Designing a nanobody against an eL8/eL30-family protein

The edge of a beta strand poses a mixed chemical problem: its backbone offers hydrogen bonds, while the side chains around it can be oily or charged. A binder must cover the oily patches without burying polar groups that have no partner. Here such a strand lies between helices of a ribosomal eL8/eL30/eS12/Gadd45 domain-containing protein from Bacillota. All structures and binding outcomes below were computed by a model, and none was measured.

Target sequence: MQKLLNMLGLCARAGRLTTGEKACLDKIRSGGAYVALLDGASAKNAVKSITDACTYHEVPLIRTPEYALGDAIGKPGRMACVVTDEGFAKSIIKIYQSI

Starting nanobody: QVQLVESGGGLVQAGGSLRLSCAASGRTSSIFTMGWFRQAPGKEREIVGAISSSSGRTYYADSVRGRVTISRDYAQNTVYLQMNSLKPEDTAVYYCAASPVLFLEGVIPEEDVGYWGQGTQVTVSS

Folding the sequences together gives this model.
Amino acid sequence: MQKLLNMLGLCARAGRLTTGEKACLDKIRSGGAYVALLDGASAKNAVKSITDACTYHEVPLIRTPEYALGDAIGKPGRMACVVTDEGFAKSIIKIYQSI
Amino acid sequence: QVQLVESGGGLVQAGGSLRLSCAASGRTSSIFTMGWFRQAPGKEREIVGAISSSSGRTYYADSVRGRVTISRDYAQNTVYLQMNSLKPEDTAVYYCAASPVLFLEGVIPEEDVGYWGQGTQVTVSS
Repeated sequence: MQKLLNMLGLCARAGRLTTGEKACLDKIRSGGAYVALLDGASAKNAVKSITDACTYHEVPLIRTPEYALGDAIGKPGRMACVVTDEGFAKSIIKIYQSI
Repeated sequence: QVQLVESGGGLVQAGGSLRLSCAASGRTSSIFTMGWFRQAPGKEREIVGAISSSSGRTYYADSVRGRVTISRDYAQNTVYLQMNSLKPEDTAVYYCAASPVLFLEGVIPEEDVGYWGQGTQVTVSS
């Protein structure tokens, strides 16, 4: 898990990460998201919205430990993000599936 | 975009066995976890178990652990629930569920389910 969170931090610094529920939904709906991440503490309504969008637009979804996402990307309190670069997304998925 | 069709439900005597099937059709490439939920009369819907599409890892709820097995036929996009040593408390509607969430550990909350099947009734008589 920590290797995943470190990669998210690198992704954020490289400018390849969009945060915030509405911005994430917009990216997922436009085809600009390659993987979505939701914090384990995300509110049920936000989880439902992002999950429905990921389902419809065929975007894989990862759940992080509670309160870990915002800290990893340098934006404490953020509950959702999407990776906007295919290379980073493939690396993140590969790390996650090896856990 | 994805349809889930359950089959194999019915009436069975206590101590008996039953195998449920869930066939997924349509655009299934976004389905990373499949599982089974059940809802008994007067109760909330609860997870029975789940299987990862990529790793084959399985999860089972404590209430059914040791009595059920989930397996998947990747070529046919079908997941199975083999239930053994059935008890009257296993009487419920069983729902197939599919999710874009990559399975890691633990329970899949209902809000993370992307697609539900119609449900199939399992009745266990004493």

Residues are numbered sequentially along each chain, not by an antibody scheme. All mutations were in the nanobody, and each variant was built from and compared with the best design so far.

The first variant combined L104M and E111W in CDR3. Leu104 had packed on target Tyr96 and Ile99, and Glu111 on target Lys44 and Val47. It was expected to be a much weaker binder. Met104 touched only Tyr96, while Trp111 kept the old neighbors. Losing an acid near target lysines may have mattered, but the contacts did not settle the cause.

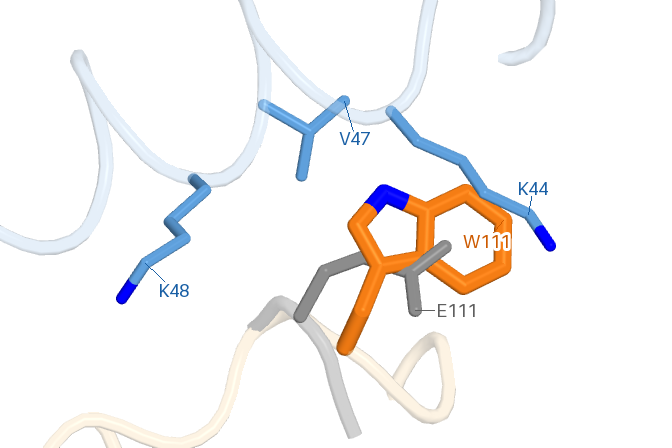
E111W beside target Lys44, Val47 and Lys48, with the old side chain gray, the new one orange and the target blue. Here and below, any dashes link polar atoms that lie close in one sampled model; the description keeps to bonds found in a majority of the models.

Next came R27Y, L102D and Y115D. Arg27 in CDR1 had formed a salt bridge with target Glu58, and Tyr115 in CDR3 had touched target Thr55. Leu102 had packed on target Ile62, Ile93 and Tyr96 while hydrogen-bonding to the Leu61 backbone. Predicted binding fell sharply, and no reliable complex emerged. Placing an acid in Leu102's oily pocket was a plausible cause, as was losing the salt bridge.

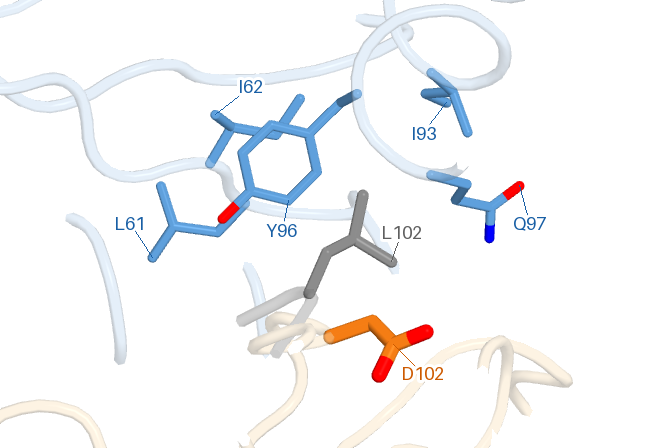
L102D, overlaid on the earlier pose, near target Ile62, Ile93 and Tyr96.

S30T and L102F altered a CDR1 serine resting on target Glu58 and the same pocket leucine. This variant was expected to bind far more weakly, and its position on the target was uncertain. Phenylalanine is hydrophobic, but its ring may have fitted the pocket poorly; threonine may also have disturbed CDR1.

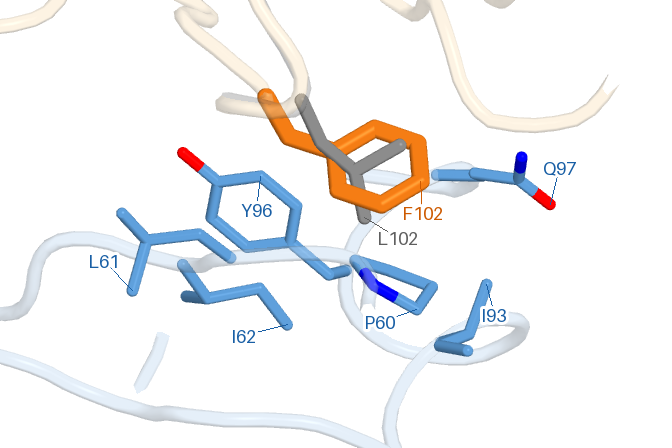
L102F near target Pro60, Ile62, Ile93 and Tyr96.

S30G was paired with V101L, at a CDR3 valine that had packed on target Leu61. The model predicted a much stronger binder, which became the best design so far. Leu101 reached both Leu61 and Ile62. Gly30 only grazed target Glu58, but the nanobody's Ser29 now hydrogen-bonded to it. Fuller coverage of the strand, a more adaptable CDR1, or both could explain the gain.

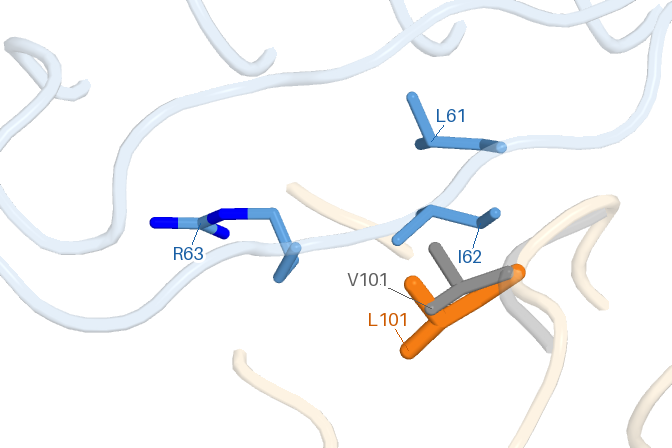
V101L beside target Leu61, Ile62 and Arg63.

G30W and L104P replaced that glycine and the leucine lying on target Tyr96 and Ile99. Expected binding was far weaker, with no dependable placement. Tryptophan may have crowded CDR1, and proline may have bent CDR3 out of shape.

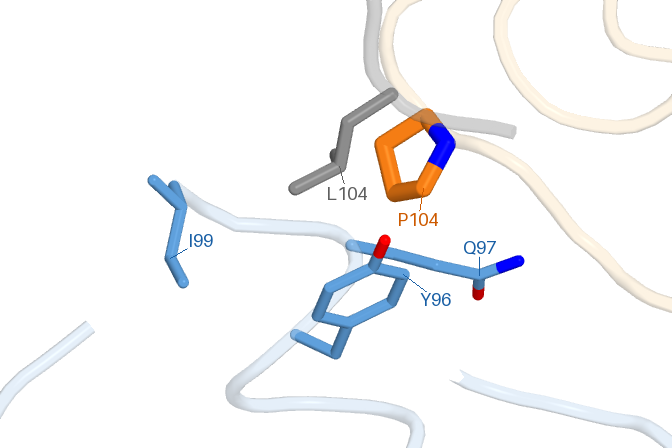
L104P, overlaid on the earlier pose, near target Tyr96, Gln97 and Ile99.

P100V and G114K both fell in CDR3. Pro100 had packed on target Thr51, Cys54 and Thr55 and made a backbone hydrogen bond with Leu61; Gly114 had brushed the two threonines. A much weaker binder was predicted, and the model could not place it convincingly. Proline's ring may have shaped the loop for strand pairing, and lysine may have lacked room.

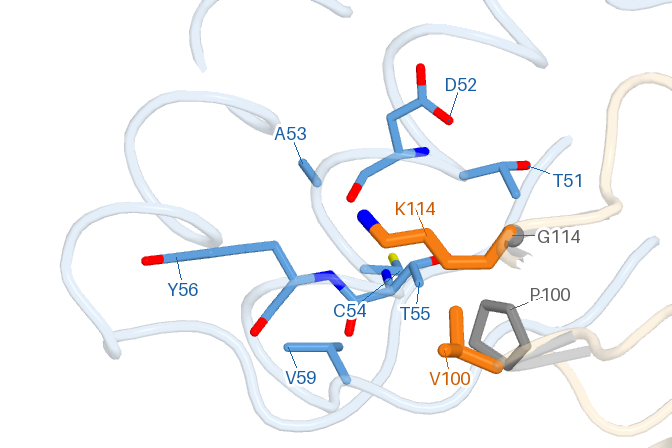
P100V and G114K, overlaid on the earlier pose, near target Thr51, Cys54 and Thr55.

P100R changed the same proline, together with E111K at the glutamate beside target Lys44 and Val47. This too was expected to be a much weaker binder, without a trustworthy complex. Besides removing the ring, the pair brought positive charge toward a lysine-bearing target helix, which probably repelled it.

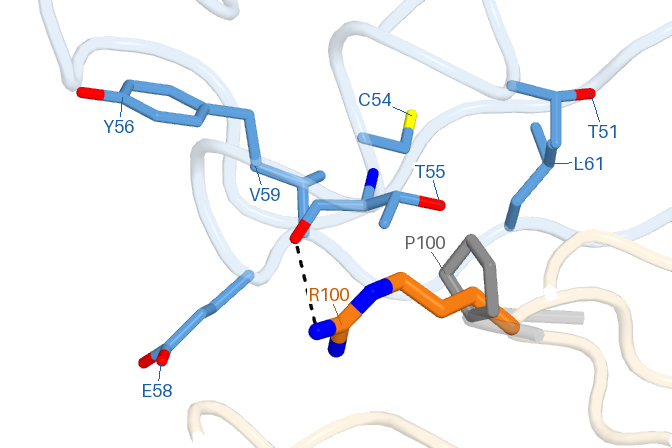
P100R near target Thr51, Cys54, Thr55 and Leu61.

E111A and D112L removed that glutamate and the neighboring aspartate, which had formed a salt bridge with target Arg63. Expected binding was essentially unchanged, so neither was retained. Ala111 touched target Val47 and Lys48, and Leu112 packed on Val47 and Arg63, although Leu101 slipped off target Leu61. New nonpolar contact may have offset the losses, and neither acid appeared indispensable.

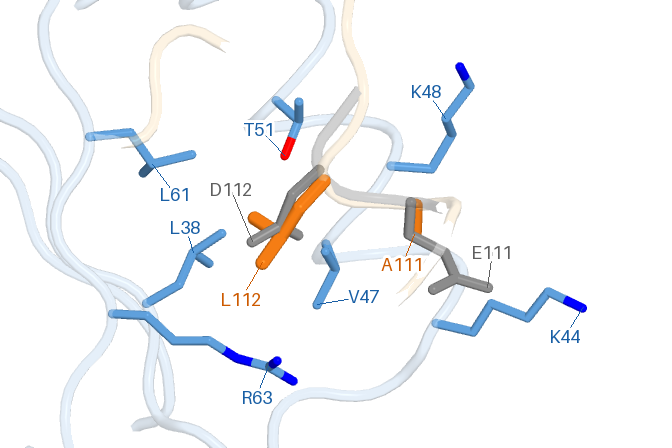
E111A and D112L near target Val47, Lys48 and Arg63.

R57K changed a CDR2 arginine that had grazed target Ile99, and L101D the leucine covering target Leu61 and Ile62. The variant was expected to be a far weaker binder. Lys57 hydrogen-bonded to the Ile99 backbone, but Asp101 scarcely reached Leu61 or Arg63. Losing the hydrophobic cover on the strand was the likelier cause.

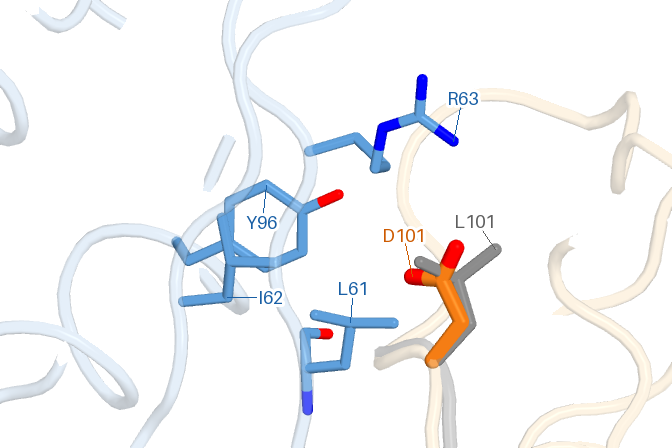
L101D near target Leu61, Ile62 and Arg63.

G30D, F32M and L102R altered the glycine near target Glu58, a CDR1 phenylalanine on target Pro60, and the pocket leucine. Predicted affinity dropped steeply, and no credible arrangement was found. Arginine would put charge in an oily site, while Asp30 might repel Glu58.

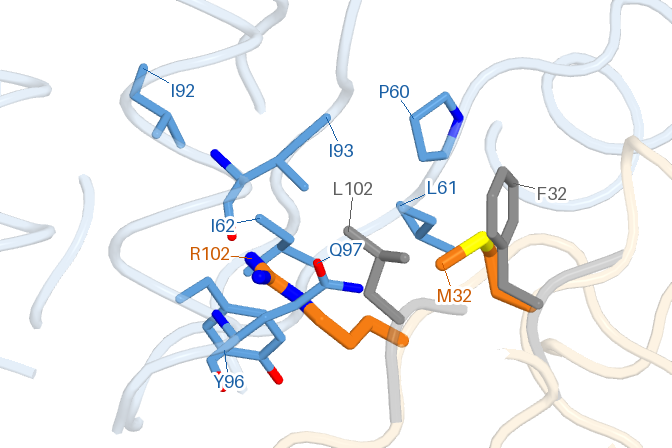
L102R and F32M, overlaid on the earlier pose, near target Pro60, Ile62, Ile93 and Tyr96.

G30D and L102Y revisited two of those positions, with D112Q at the partner of target Arg63. Again a much weaker binder was expected, with no settled placement. No mutation could be blamed alone, but acidic, basic and aromatic replacements of Leu102 had all accompanied this result, suggesting a selective pocket.

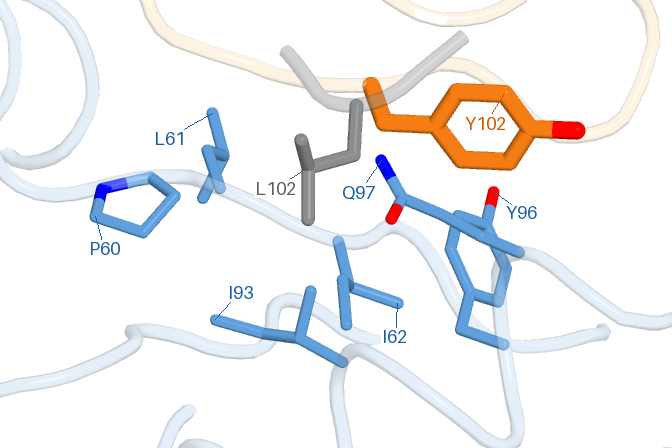
L102Y, overlaid on the earlier pose, near target Ile62, Ile93 and Tyr96.

S29G and G30A changed the serine hydrogen-bonded to target Glu58 and the adjacent glycine. The result was expected to be a weaker binder. Ala30 packed on Glu58, but Gly29 made no lasting contact, and Pro100 left target Thr55. The added methyl group apparently did not repay the lost hydrogen bond.

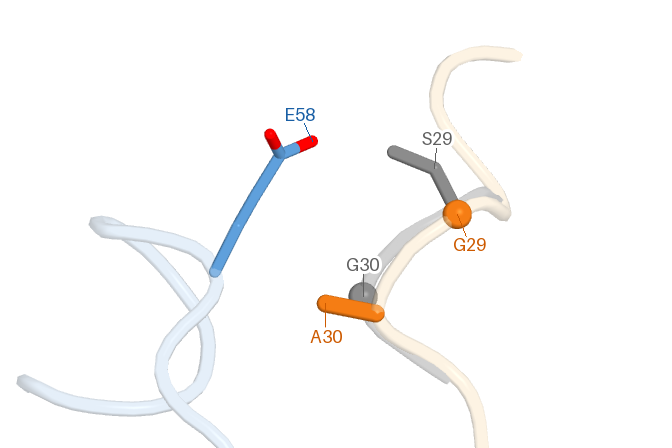
G30A and S29G beside target Glu58.

L104Q and D112E replaced the leucine on target Tyr96 and Ile99 and the aspartate paired with target Arg63. This variant was expected to be a stronger binder and became the best design so far. Gln104 hydrogen-bonded to Tyr96, while Glu112 kept the salt bridge and also packed against Arg63. The longer acid may have fitted better, though the glutamine could share the credit.

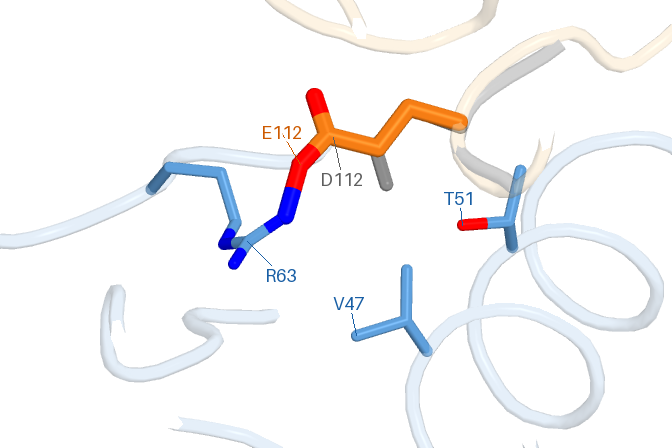
D112E near target Val47, Thr51 and Arg63.

The next variant carried F32Y, S52E and F103I. Phe32 had rested on target Pro60, Ser52 in CDR2 had no stable contact, and Phe103 in CDR3 had skimmed target Tyr96. Its expected binding was much weaker. Tyr32 and Ile103 kept similar contacts, Glu52 barely reached target Gln97, and Leu101 lost target Ile62. These modest shifts did not clearly explain so large a drop.

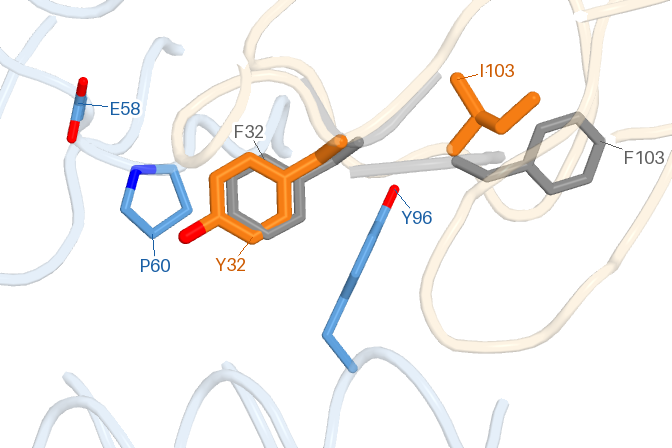
F32Y and F103I near target Glu58, Pro60 and Tyr96.

S52E was then combined with G114A, at a glycine just touching target Thr55. The prediction was for a far weaker binder. Glu52 hydrogen-bonded to target Gln97 and Ala114 packed on Thr55, but Glu111 lost contacts with target Lys48 and Thr51. Glu52, shared with the previous variant, was a suspect, although alanine may also have displaced CDR3.

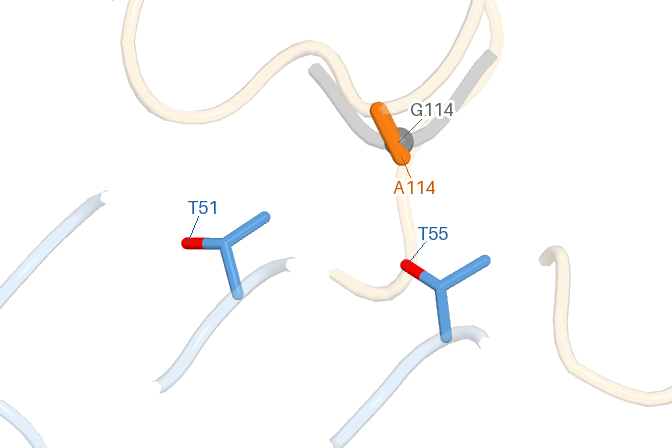
G114A beside target Thr51 and Thr55.

F32Y, R57K and E112I changed the phenylalanine on target Pro60, the arginine now hydrogen-bonded to the target's Ile99 backbone, and the glutamate paired with target Arg63. A stronger binder was expected, and all three were kept. Tyr32 stayed on Pro60 and Lys57 made no steady contact. Ile112 packed on target Val47, Leu61 and Arg63, with the nanobody's Pro109 also meeting Arg63. Covering this largely nonpolar patch probably outweighed the salt bridge, although E112I was not tested alone.

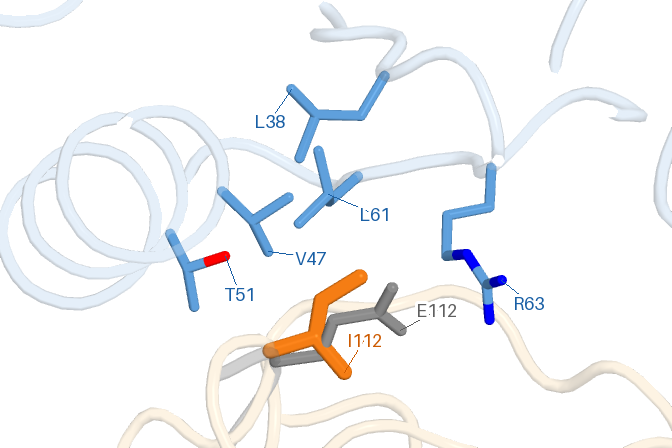
E112I near target Val47, Leu61 and Arg63.

This was the best design overall, carrying S30G, F32Y, R57K, V101L, L104Q and D112I relative to the start. It had a confidently modelled interface and was expected to be a much stronger binder than the original.

Final nanobody: QVQLVESGGGLVQAGGSLRLSCAASGRTSGIYTMGWFRQAPGKEREIVGAISSSSGKTYYADSVRGRVTISRDYAQNTVYLQMNSLKPEDTAVYYCAASPLLFQEGVIPEEIVGYWGQGTQVTVSS

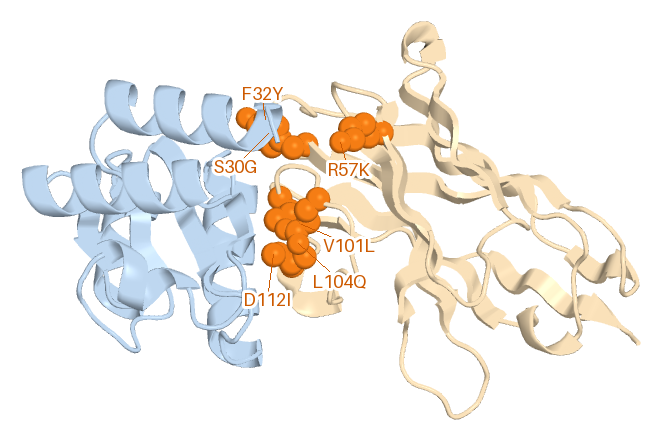
The final complex, with the target pale blue, the nanobody pale orange and the side chains that differ from the start as orange spheres.

The predictions favored a CDR3 that paired with the backbone of target Leu61 and covered the surrounding nonpolar surface. That meant proline at 100 against the target helix, leucine at 101 over the strand, and leucine at 102 among target Pro60, Ile62, Ile93 and Tyr96. Position 112 accepted an acid facing target Arg63, but the best design used isoleucine to span Val47 and Leu61 as well. At the rim, the favored nanobody had Arg27 and Ser29 engaging target Glu58, glycine at 30, an aromatic ring at 32, glutamine at 104 and Glu111 near the target lysines. Although mutations were always tested in combination, the predictions argued against charge at 100 to 102, aromatic rings at 102, tryptophan or lysine at 111, glutamate at 52, and enlarging the glycines at 30 and 114.